Designing a minibinder against an Oscillospiraceae acyl-CoA thioesterase

The target is an acyl-CoA thioesterase from Oscillospiraceae, possibly one domain of the full protein.

Target sequence: MNETLVTVRYAETDRMGIVHHAVYPVWYEEGRSAYFRALGLPYSAIEELGLFTPLSQLGCKFVRSCTYEDVLTVRTVIERLTPARIRFGYAVLRQGEMSPISTGFTEHGFVGRDMRPLSVKKCFPQLWQQLEKAAAADADLDLTRPTDR

Starting binder, a helical design of 64 residues: MSEEEKLEELVSMFKDVYGDETEKTKEALKLFKELAADALENEPGKSLLQIFFDASSEAYEIIQ

The two are predicted to dock like this:
């Protein structure tokens, strides 16, 4: 699991002072990018190998609103991993709160430079092993609960 | 490109990713063909890549 701190910016809020729903996928991208960096494999390094992960689906569930200067934790886990696809789960927690203000997911395919599907397991076996280990570690976690220290 | 040609392309993608040599991958390919053919008929405008990812994700459950 990865945890990324985000401080809500004034520019992310609408006229009512509430964060616009379109901002949440940007926070998901920040969490997902940090997840790969924590594996030692930033997106730029993965793309230099010839592996690309186009987004095929995203979803957001909104429970409570947030506003500028709120401090949020974006939790990111691998919910599902196959040789050709990866699904990330997200939870957004406001500082001092025990339950998420929002949950979401993104789904991505694995493609090569030609935009054809490829098997990460076959083509990038070291990356596959890292992803598989990370997904196994995440499988026991409840994304919506405080992480044990 | 005809629907038959599209289905053959989708099958080629499945074999490139998962193969078809084990009993589980043969069974998964059979389900994949059914799902892909259904999507080609009933979801006009869905790209081949999107059909592949959706259909192969369901078919992969057999391999797991």
């Amino acid at each position: 699991m990865n945890e990324t701190l985000v401080t809500v910016r004034y520019a992310e809020t609408d006229r009512m002072g509430i964060v616009h729903h379109a901002v949440y996928p940007v926070w998901y991208e920040e969490g997902r990018s940090a997840y790969f960096r924590a594996l030692g494999l930033p997106y730029s390094a993965i793309e230099e190998l010839g592996l690309f992960t186009p987004l095929s689906q995203l979803g957001c569930k909104f429970v409570r609103s947030c506003t500028y200067e709120d401090v949020l934790t974006v939790r990111t886990v691998i919910e599902r991993l196959t040789p050709a696809r990866i699904r990330f789960g997200y939870a957004v927690l406001r500082q001092g709160e025990m339950s998420p203000i929002s949950t979401g997911f993104t789904e991505h395919g694995f493609v090569g430079r030609d935009m054809r599907p490829l098997s990460v397991k076959k083509c990038f076996p070291q990356l596959w092993q890292q992803l598989e280990k990370a997904a196994a570690a995440d499988a026991d976690l409840d994304l919506t609960r405080p992480t044990d220290r | 490109m005809s629907e038959e040609e599209k289905l053959e392309e989708l099958v080629s993608m499945f074999k490139d990713v998962y193969g078809d040599e084990t009993e589980k991958t043969k069974e998964a390919l059979k389900l994949f063909k059914e799902l892909a053919a259904d999507a080609l008929e009933n979801e006009p405008g869905k790209s081949l890549l999107q059909i592949f990812f959706d259909a192969s994700s369901e078919a992969y459950e057999i391999i797991q």

The site comprises target strand residues such as Thr82, Arg85 and Gly109, loop residues Pro83, Ala84, Val111 and Arg116 through Ser119, and nearby Arg80 and Lys122. The binder meets it with helices 1 and 3. Every structure and binding effect here is computed, and none is measured.

Each variant is made from the baseline, the best design up to that point. Changed residues always belong to the binder, and the partners they touch belong to the target.

Variant 1. Phe52→Tyr and Phe53→Ile alter helix 3, where both rings rest on Pro117 and Phe53 also covers Ala84, Arg85, Gly109 and Val111. I'd call the pair a heavy loser for predicted binding. No reliable bound arrangement emerges. Isoleucine may underfill the broad patch, or the tyrosine hydroxyl may fit poorly.

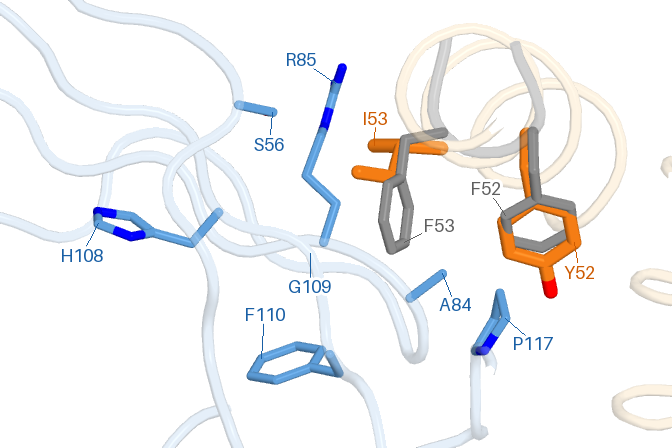
Phe52→Tyr and Phe53→Ile near target Arg85, Gly109 and Pro117, with old side chains gray, new ones orange and target residues blue. In every panel, a dashed line is a polar contact in that particular model; some don't hold up in repeat predictions, and the text doesn't count them.

Variant 2. Val17→Glu replaces a helix 1 residue lying against Pro117, Leu118 and Ser119, while Leu49→Phe replaces a helix 3 contact with Val111 and Pro117. With both in place, the binder plausibly binds far worse, according to the model. Its placement becomes uncertain. Burying a charge could be responsible, as could crowding by the ring.

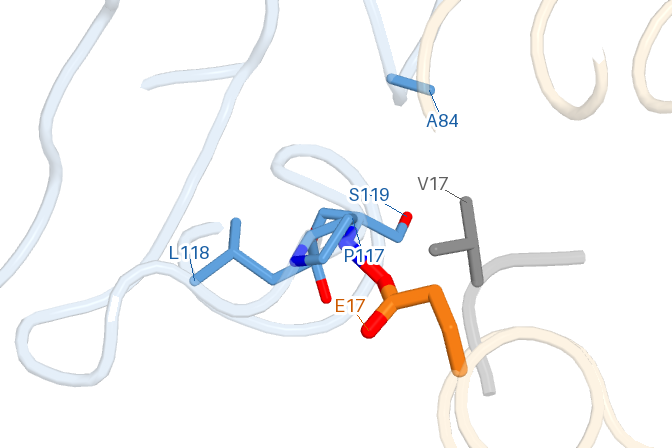
Val17→Glu beside target Pro117, Leu118 and Ser119.

Variant 3. Phe53→Trp enlarges the ring that spans Ala84, Arg85, Gly109, Val111 and Pro117. Upon this change, the complex is predicted to form more readily. Tryptophan keeps Arg85, Gly109 and Val111, and trades Ala84 and Pro117 for target Pro54 and Ser56. The wider ring probably covers the strand surface better, since glycine leaves room above its backbone. This becomes the baseline.

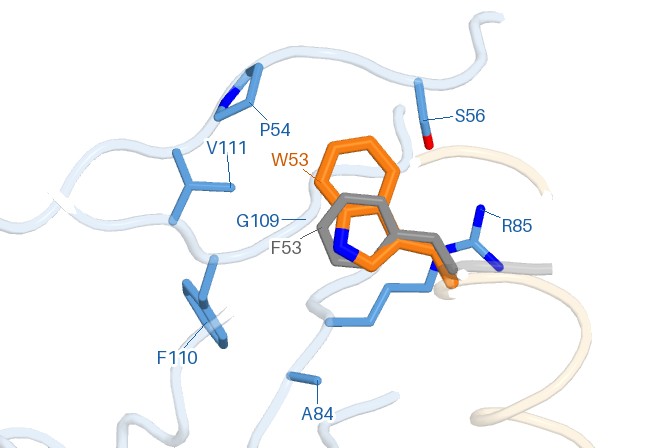
Phe53→Trp among target Pro54, Ser56, Arg85, Gly109 and Val111.

Variant 4. Glu61→Lys reverses a helix 3 charge that forms a salt bridge with Arg80. The modelled grip neither tightens nor loosens. Lysine sits near the like-charged Arg80, and Trp53 loses touch with Val111. The bridge is probably worth little because water competes for it. The baseline stands.

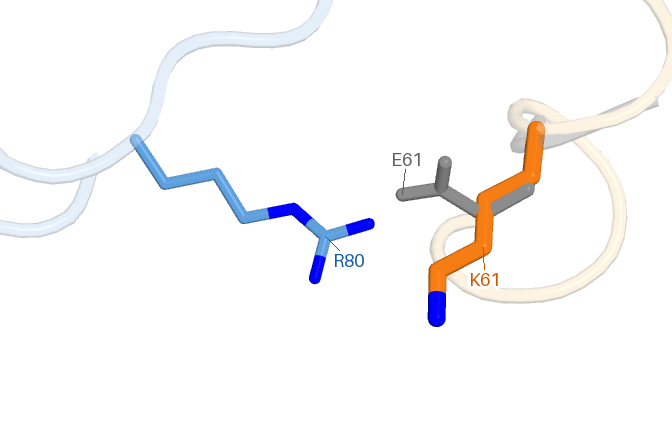
Glu61→Lys near target Arg80.

Variant 5. Gln50→Phe replaces a helix 3 residue that only grazes target Ser56 and Arg85. Predicted binding is about the same as for the baseline. The ring settles against that serine, which may offer too little nonpolar surface to matter. The change is not kept here.

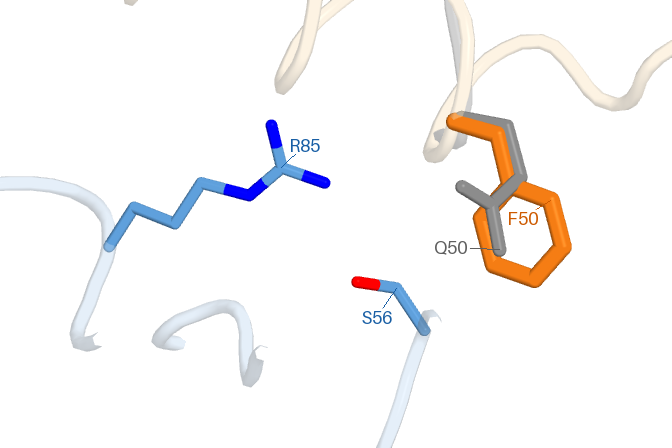
Gln50→Phe near target Ser56 and Arg85.

Variant 6. Val17→Lys alters the contact with Pro117 through Ser119, and Gln50→Trp alters the light contact with target Ser56 and Arg85. All told, this variant is expected to bind far more weakly. The model cannot place it with confidence. A charge at position 17 is again suspect, though tryptophan's bulk may contribute.

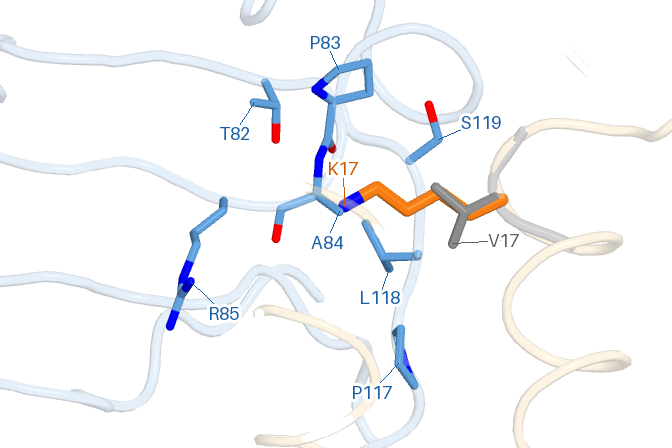
Val17→Lys, laid onto the earlier design's pose, near target Ala84, Pro117, Leu118 and Ser119.

Variant 7. Gln50→Phe returns at the lightly touching position, joined by Ser57→Asp, where serine has a backbone hydrogen bond with Arg80. I'd call this pair a winner for predicted binding. Phe50 meets target Ser56, while Asp57 keeps the hydrogen bond, leans on Arg85 and forms salt bridges with both arginines. Since Phe50 alone is neutral, the acid likely supplies the gain, perhaps with the ring's help. Both join the baseline.

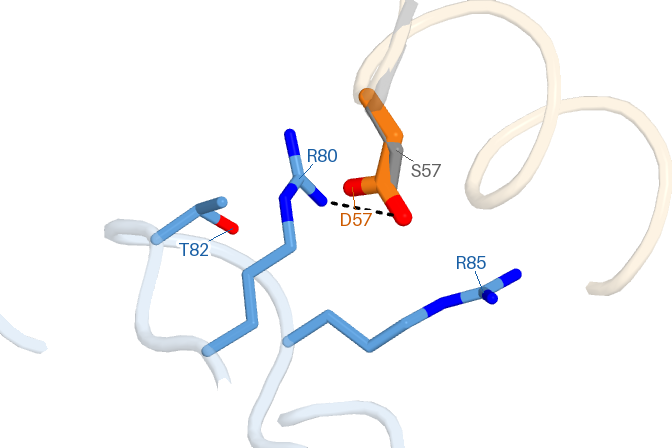
Ser57→Asp near target Arg80, Thr82 and Arg85.

Variant 8. Met13→Trp enlarges a helix 1 contact with Pro117, and Asp57→Leu removes the acid bridging Arg80 and Arg85. The model suggests that the binder plausibly binds much worse. Trp13 still touches Pro117, but Leu57 merely rests against Arg80. Lost charge pairing is a likely cause, although Trp13 may share the blame.

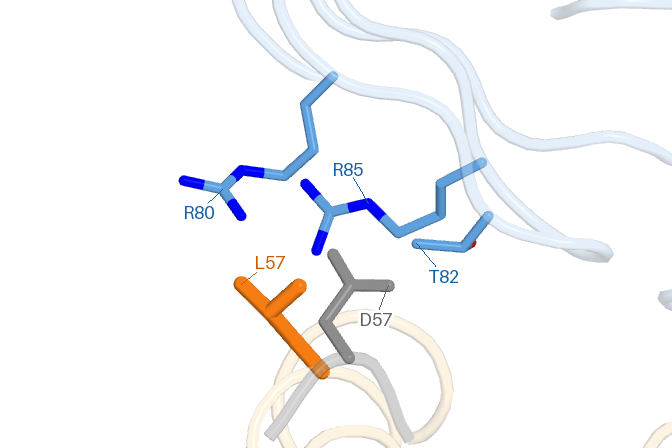
Asp57→Leu near target Arg80, Thr82 and Arg85.

Variant 9. Val17→Ser puts a small polar group where valine meets Pro117 through Ser119, and Asp57→Gln neutralizes the partner of the two arginines. Upon these changes, the complex is predicted to form far less readily. No dependable binding position is found, perhaps because nonpolar packing and charge pairing weaken together.

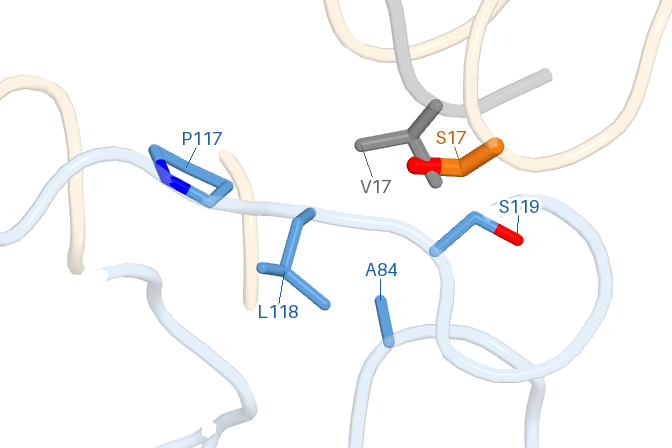
Val17→Ser beside target Pro117, Leu118 and Ser119.

Variant 10. Val17→Asn alters the same loop contact, and Tyr60→Val shrinks a helix 3 residue lying on Thr82 and Pro83. The modelled grip loosens. Asn17 touches Ala84 and hydrogen-bonds to the Ser119 backbone but leaves Pro117 and Leu118, while Val60 hardly reaches Thr82. Binder Tyr18 gains contact with Ala84 and a hydrogen bond to Thr82. These additions apparently do not repay the lost packing.

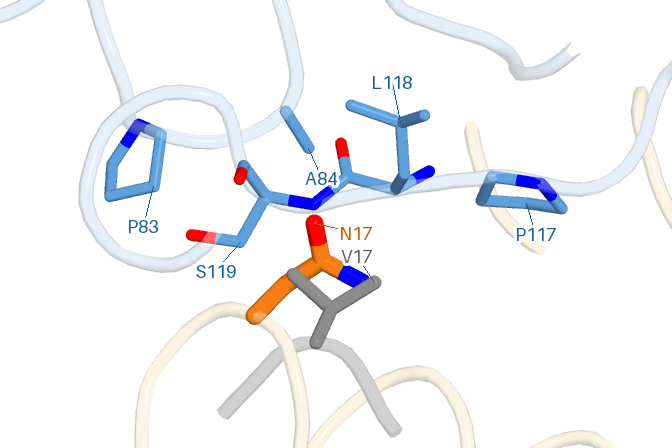
Val17→Asn near target Ala84, Pro117, Leu118 and Ser119.

Variant 11. Val17→Ala trims the contact with Pro117 through Ser119, and Phe50→Gln removes the ring from target Ser56. Predicted binding is weaker than for the baseline. Ala17 has only a backbone hydrogen bond with Ser119, and Gln50 again grazes its neighbors. Given the earlier indifference at position 50, the missing valine methyl groups are the likelier cause.

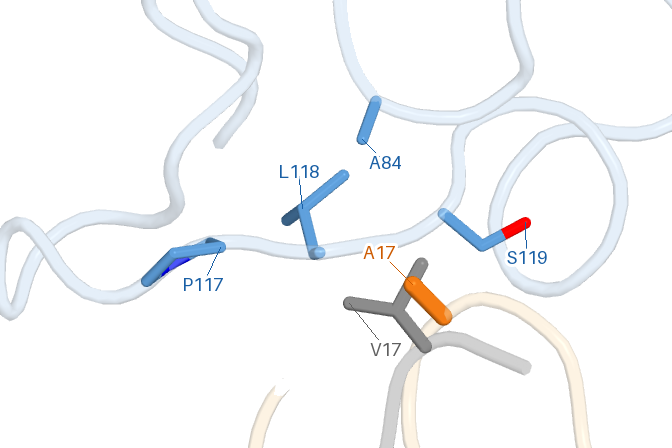
Val17→Ala beside target Pro117, Leu118 and Ser119.

Variant 12. Asp54→His and Glu61→Val remove helix 3 acids paired with Arg85 and Arg80, respectively. All told, this variant is expected to bind no differently. Neither new residue holds a lasting contact. Both bridges seem dispensable, possibly because Asp57 already serves these arginines. The baseline stands.

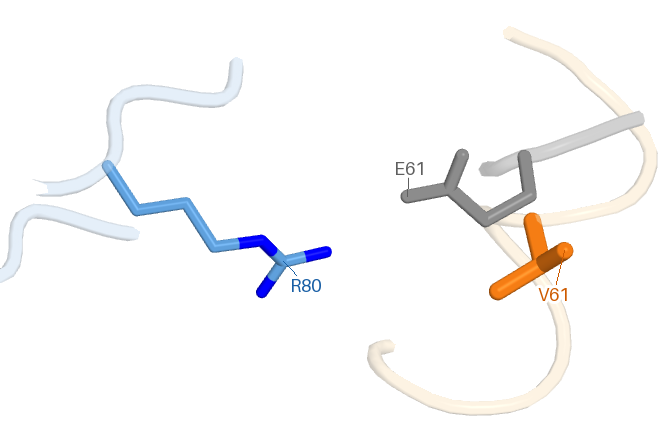
Glu61→Val near target Arg80.

Variant 13. Asp16→Val removes a helix 1 salt bridge with Arg116 and alters a residue with a backbone hydrogen bond to Lys122, while Asp57→Tyr replaces the acid between Arg80 and Arg85. I'd call the pair a loser for predicted binding. Val16 just brushes Pro117 and Lys122. Tyr57 keeps the backbone hydrogen bond and lies against Arg80, Thr82 and Arg85, but this packing apparently cannot offset losing two acids.

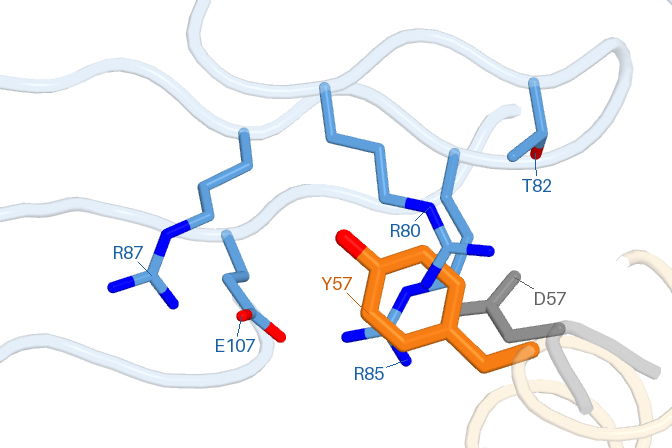
Asp57→Tyr among target Arg80, Thr82, Arg85 and Arg87.

Variant 14. Lys30→Ala changes a helix 2 residue with no lasting target contact. With it in place, the binder plausibly binds better, according to the model. Alanine makes no contact either, and Asp57 loses its backbone hydrogen bond with Arg80, so the contacts do not explain the gain. Alanine may stabilize the helix. This becomes the baseline.

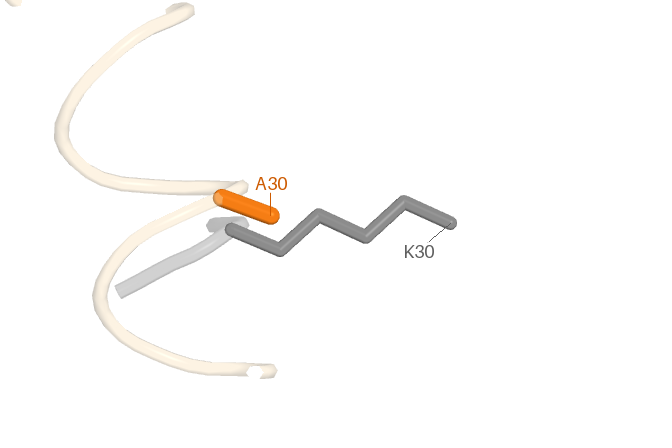
Lys30→Ala, with no target residue close enough to be drawn.

Variant 15. Val17→Ile adds a carbon against Pro117 through Ser119, and Tyr60→Leu removes the ring from Thr82 and Pro83. Upon these changes, the complex is predicted to form less readily. Ile17 keeps the loop contacts and also touches Ala84, whereas Leu60 loses hold of the target. Binder Asp16 gains a bridge to Lys122 and Tyr18 a hydrogen bond to Thr82, but Leu49 leaves Val111 and Asp57 nears the like-charged target Glu107. The missing ring is a reasonable suspect, though isoleucine may also shift the fit.

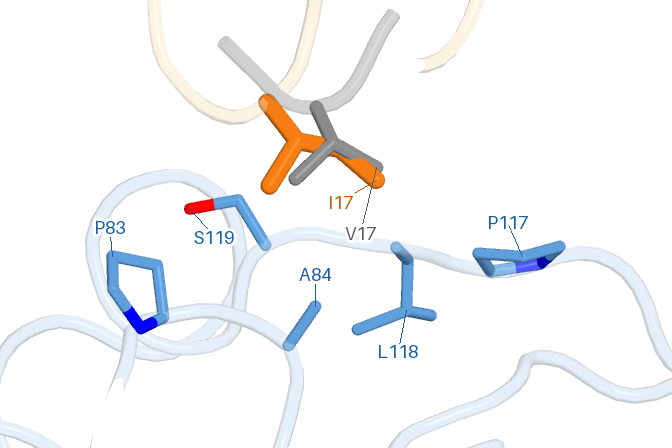
Val17→Ile near target Ala84, Pro117, Leu118 and Ser119.

Variant 16. Ser56→Gly changes a binder helix 3 residue with no lasting contact, and Glu61→Lys again removes a bridge to Arg80. The modelled grip tightens. Neither new residue engages the target, while binder Tyr18 moves from Pro83 to Ala84. Lys61 alone was neutral on an earlier baseline, so glycine may allow a small repositioning, but the contacts give no clear reason. Both are carried forward.

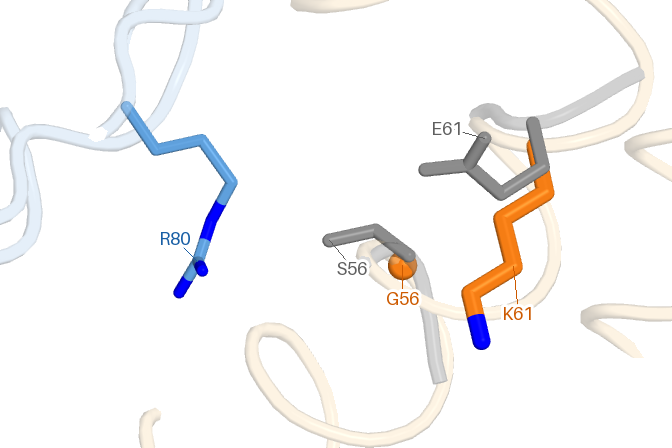
Ser56→Gly and Glu61→Lys, with target Arg80.

Variant 17. Glu9→Asp shortens a helix 1 acid paired with Arg116, and Phe52→Tyr adds a hydroxyl to a ring resting on Pro117. Predicted binding is far weaker than for the baseline. Both contacts persist and binder Met13 gains one with Arg116, but binder Ser12 and Asp16 lose their bonds to that arginine. The shorter acid may pull Arg116 away from them, or the hydroxyl may be poorly accommodated.

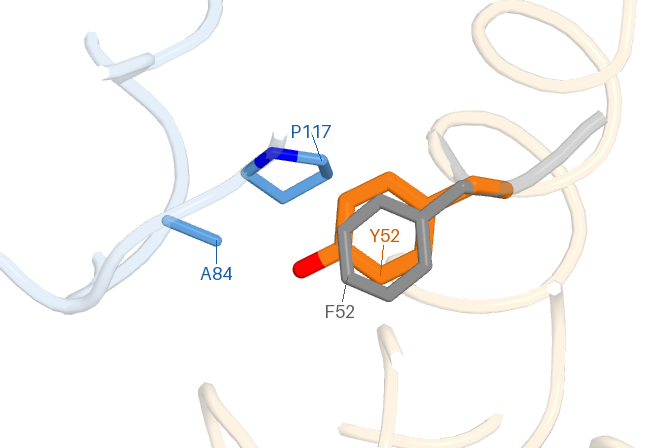
Phe52→Tyr near target Ala84 and Pro117.

The best design is variant 16, which carries Lys30→Ala, Gln50→Phe, Phe53→Trp, Ser56→Gly, Ser57→Asp and Glu61→Lys. It is predicted to bind far better than the start, with a confidently modelled interface.

Final sequence: MSEEEKLEELVSMFKDVYGDETEKTKEALALFKELAADALENEPGKSLLFIFWDAGDEAYKIIQ

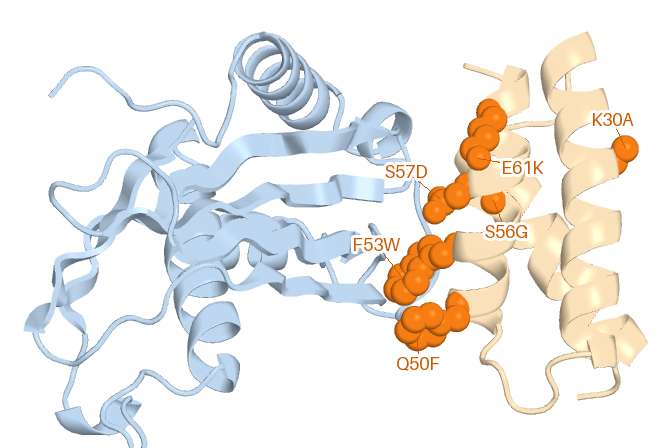
The whole final complex, with the target pale blue, the binder pale orange and side chains that differ from the start as orange spheres.

The predictions favor nonpolar cover around target Pro117, supplied by binder Met13, Val17, Leu49 and Phe52. They favor a broad aromatic, tryptophan, at binder position 53 over target Gly109 and Arg85, and they favor keeping Tyr60 on target Thr82 and Pro83. The preferred polar contacts are binder Asp57 against target Arg85, and binder Glu9, Ser12 and Asp16 around target Arg116. Binder positions 50, 54 and 61 look more tolerant, and Ala30 helps without touching the target.

The predictions disfavor charged, polar or smaller residues at binder position 17, an uncharged residue at 57, aliphatic residues at 60 and tyrosine at 52. Each of these appears only alongside a second change, so its individual cost remains an inference.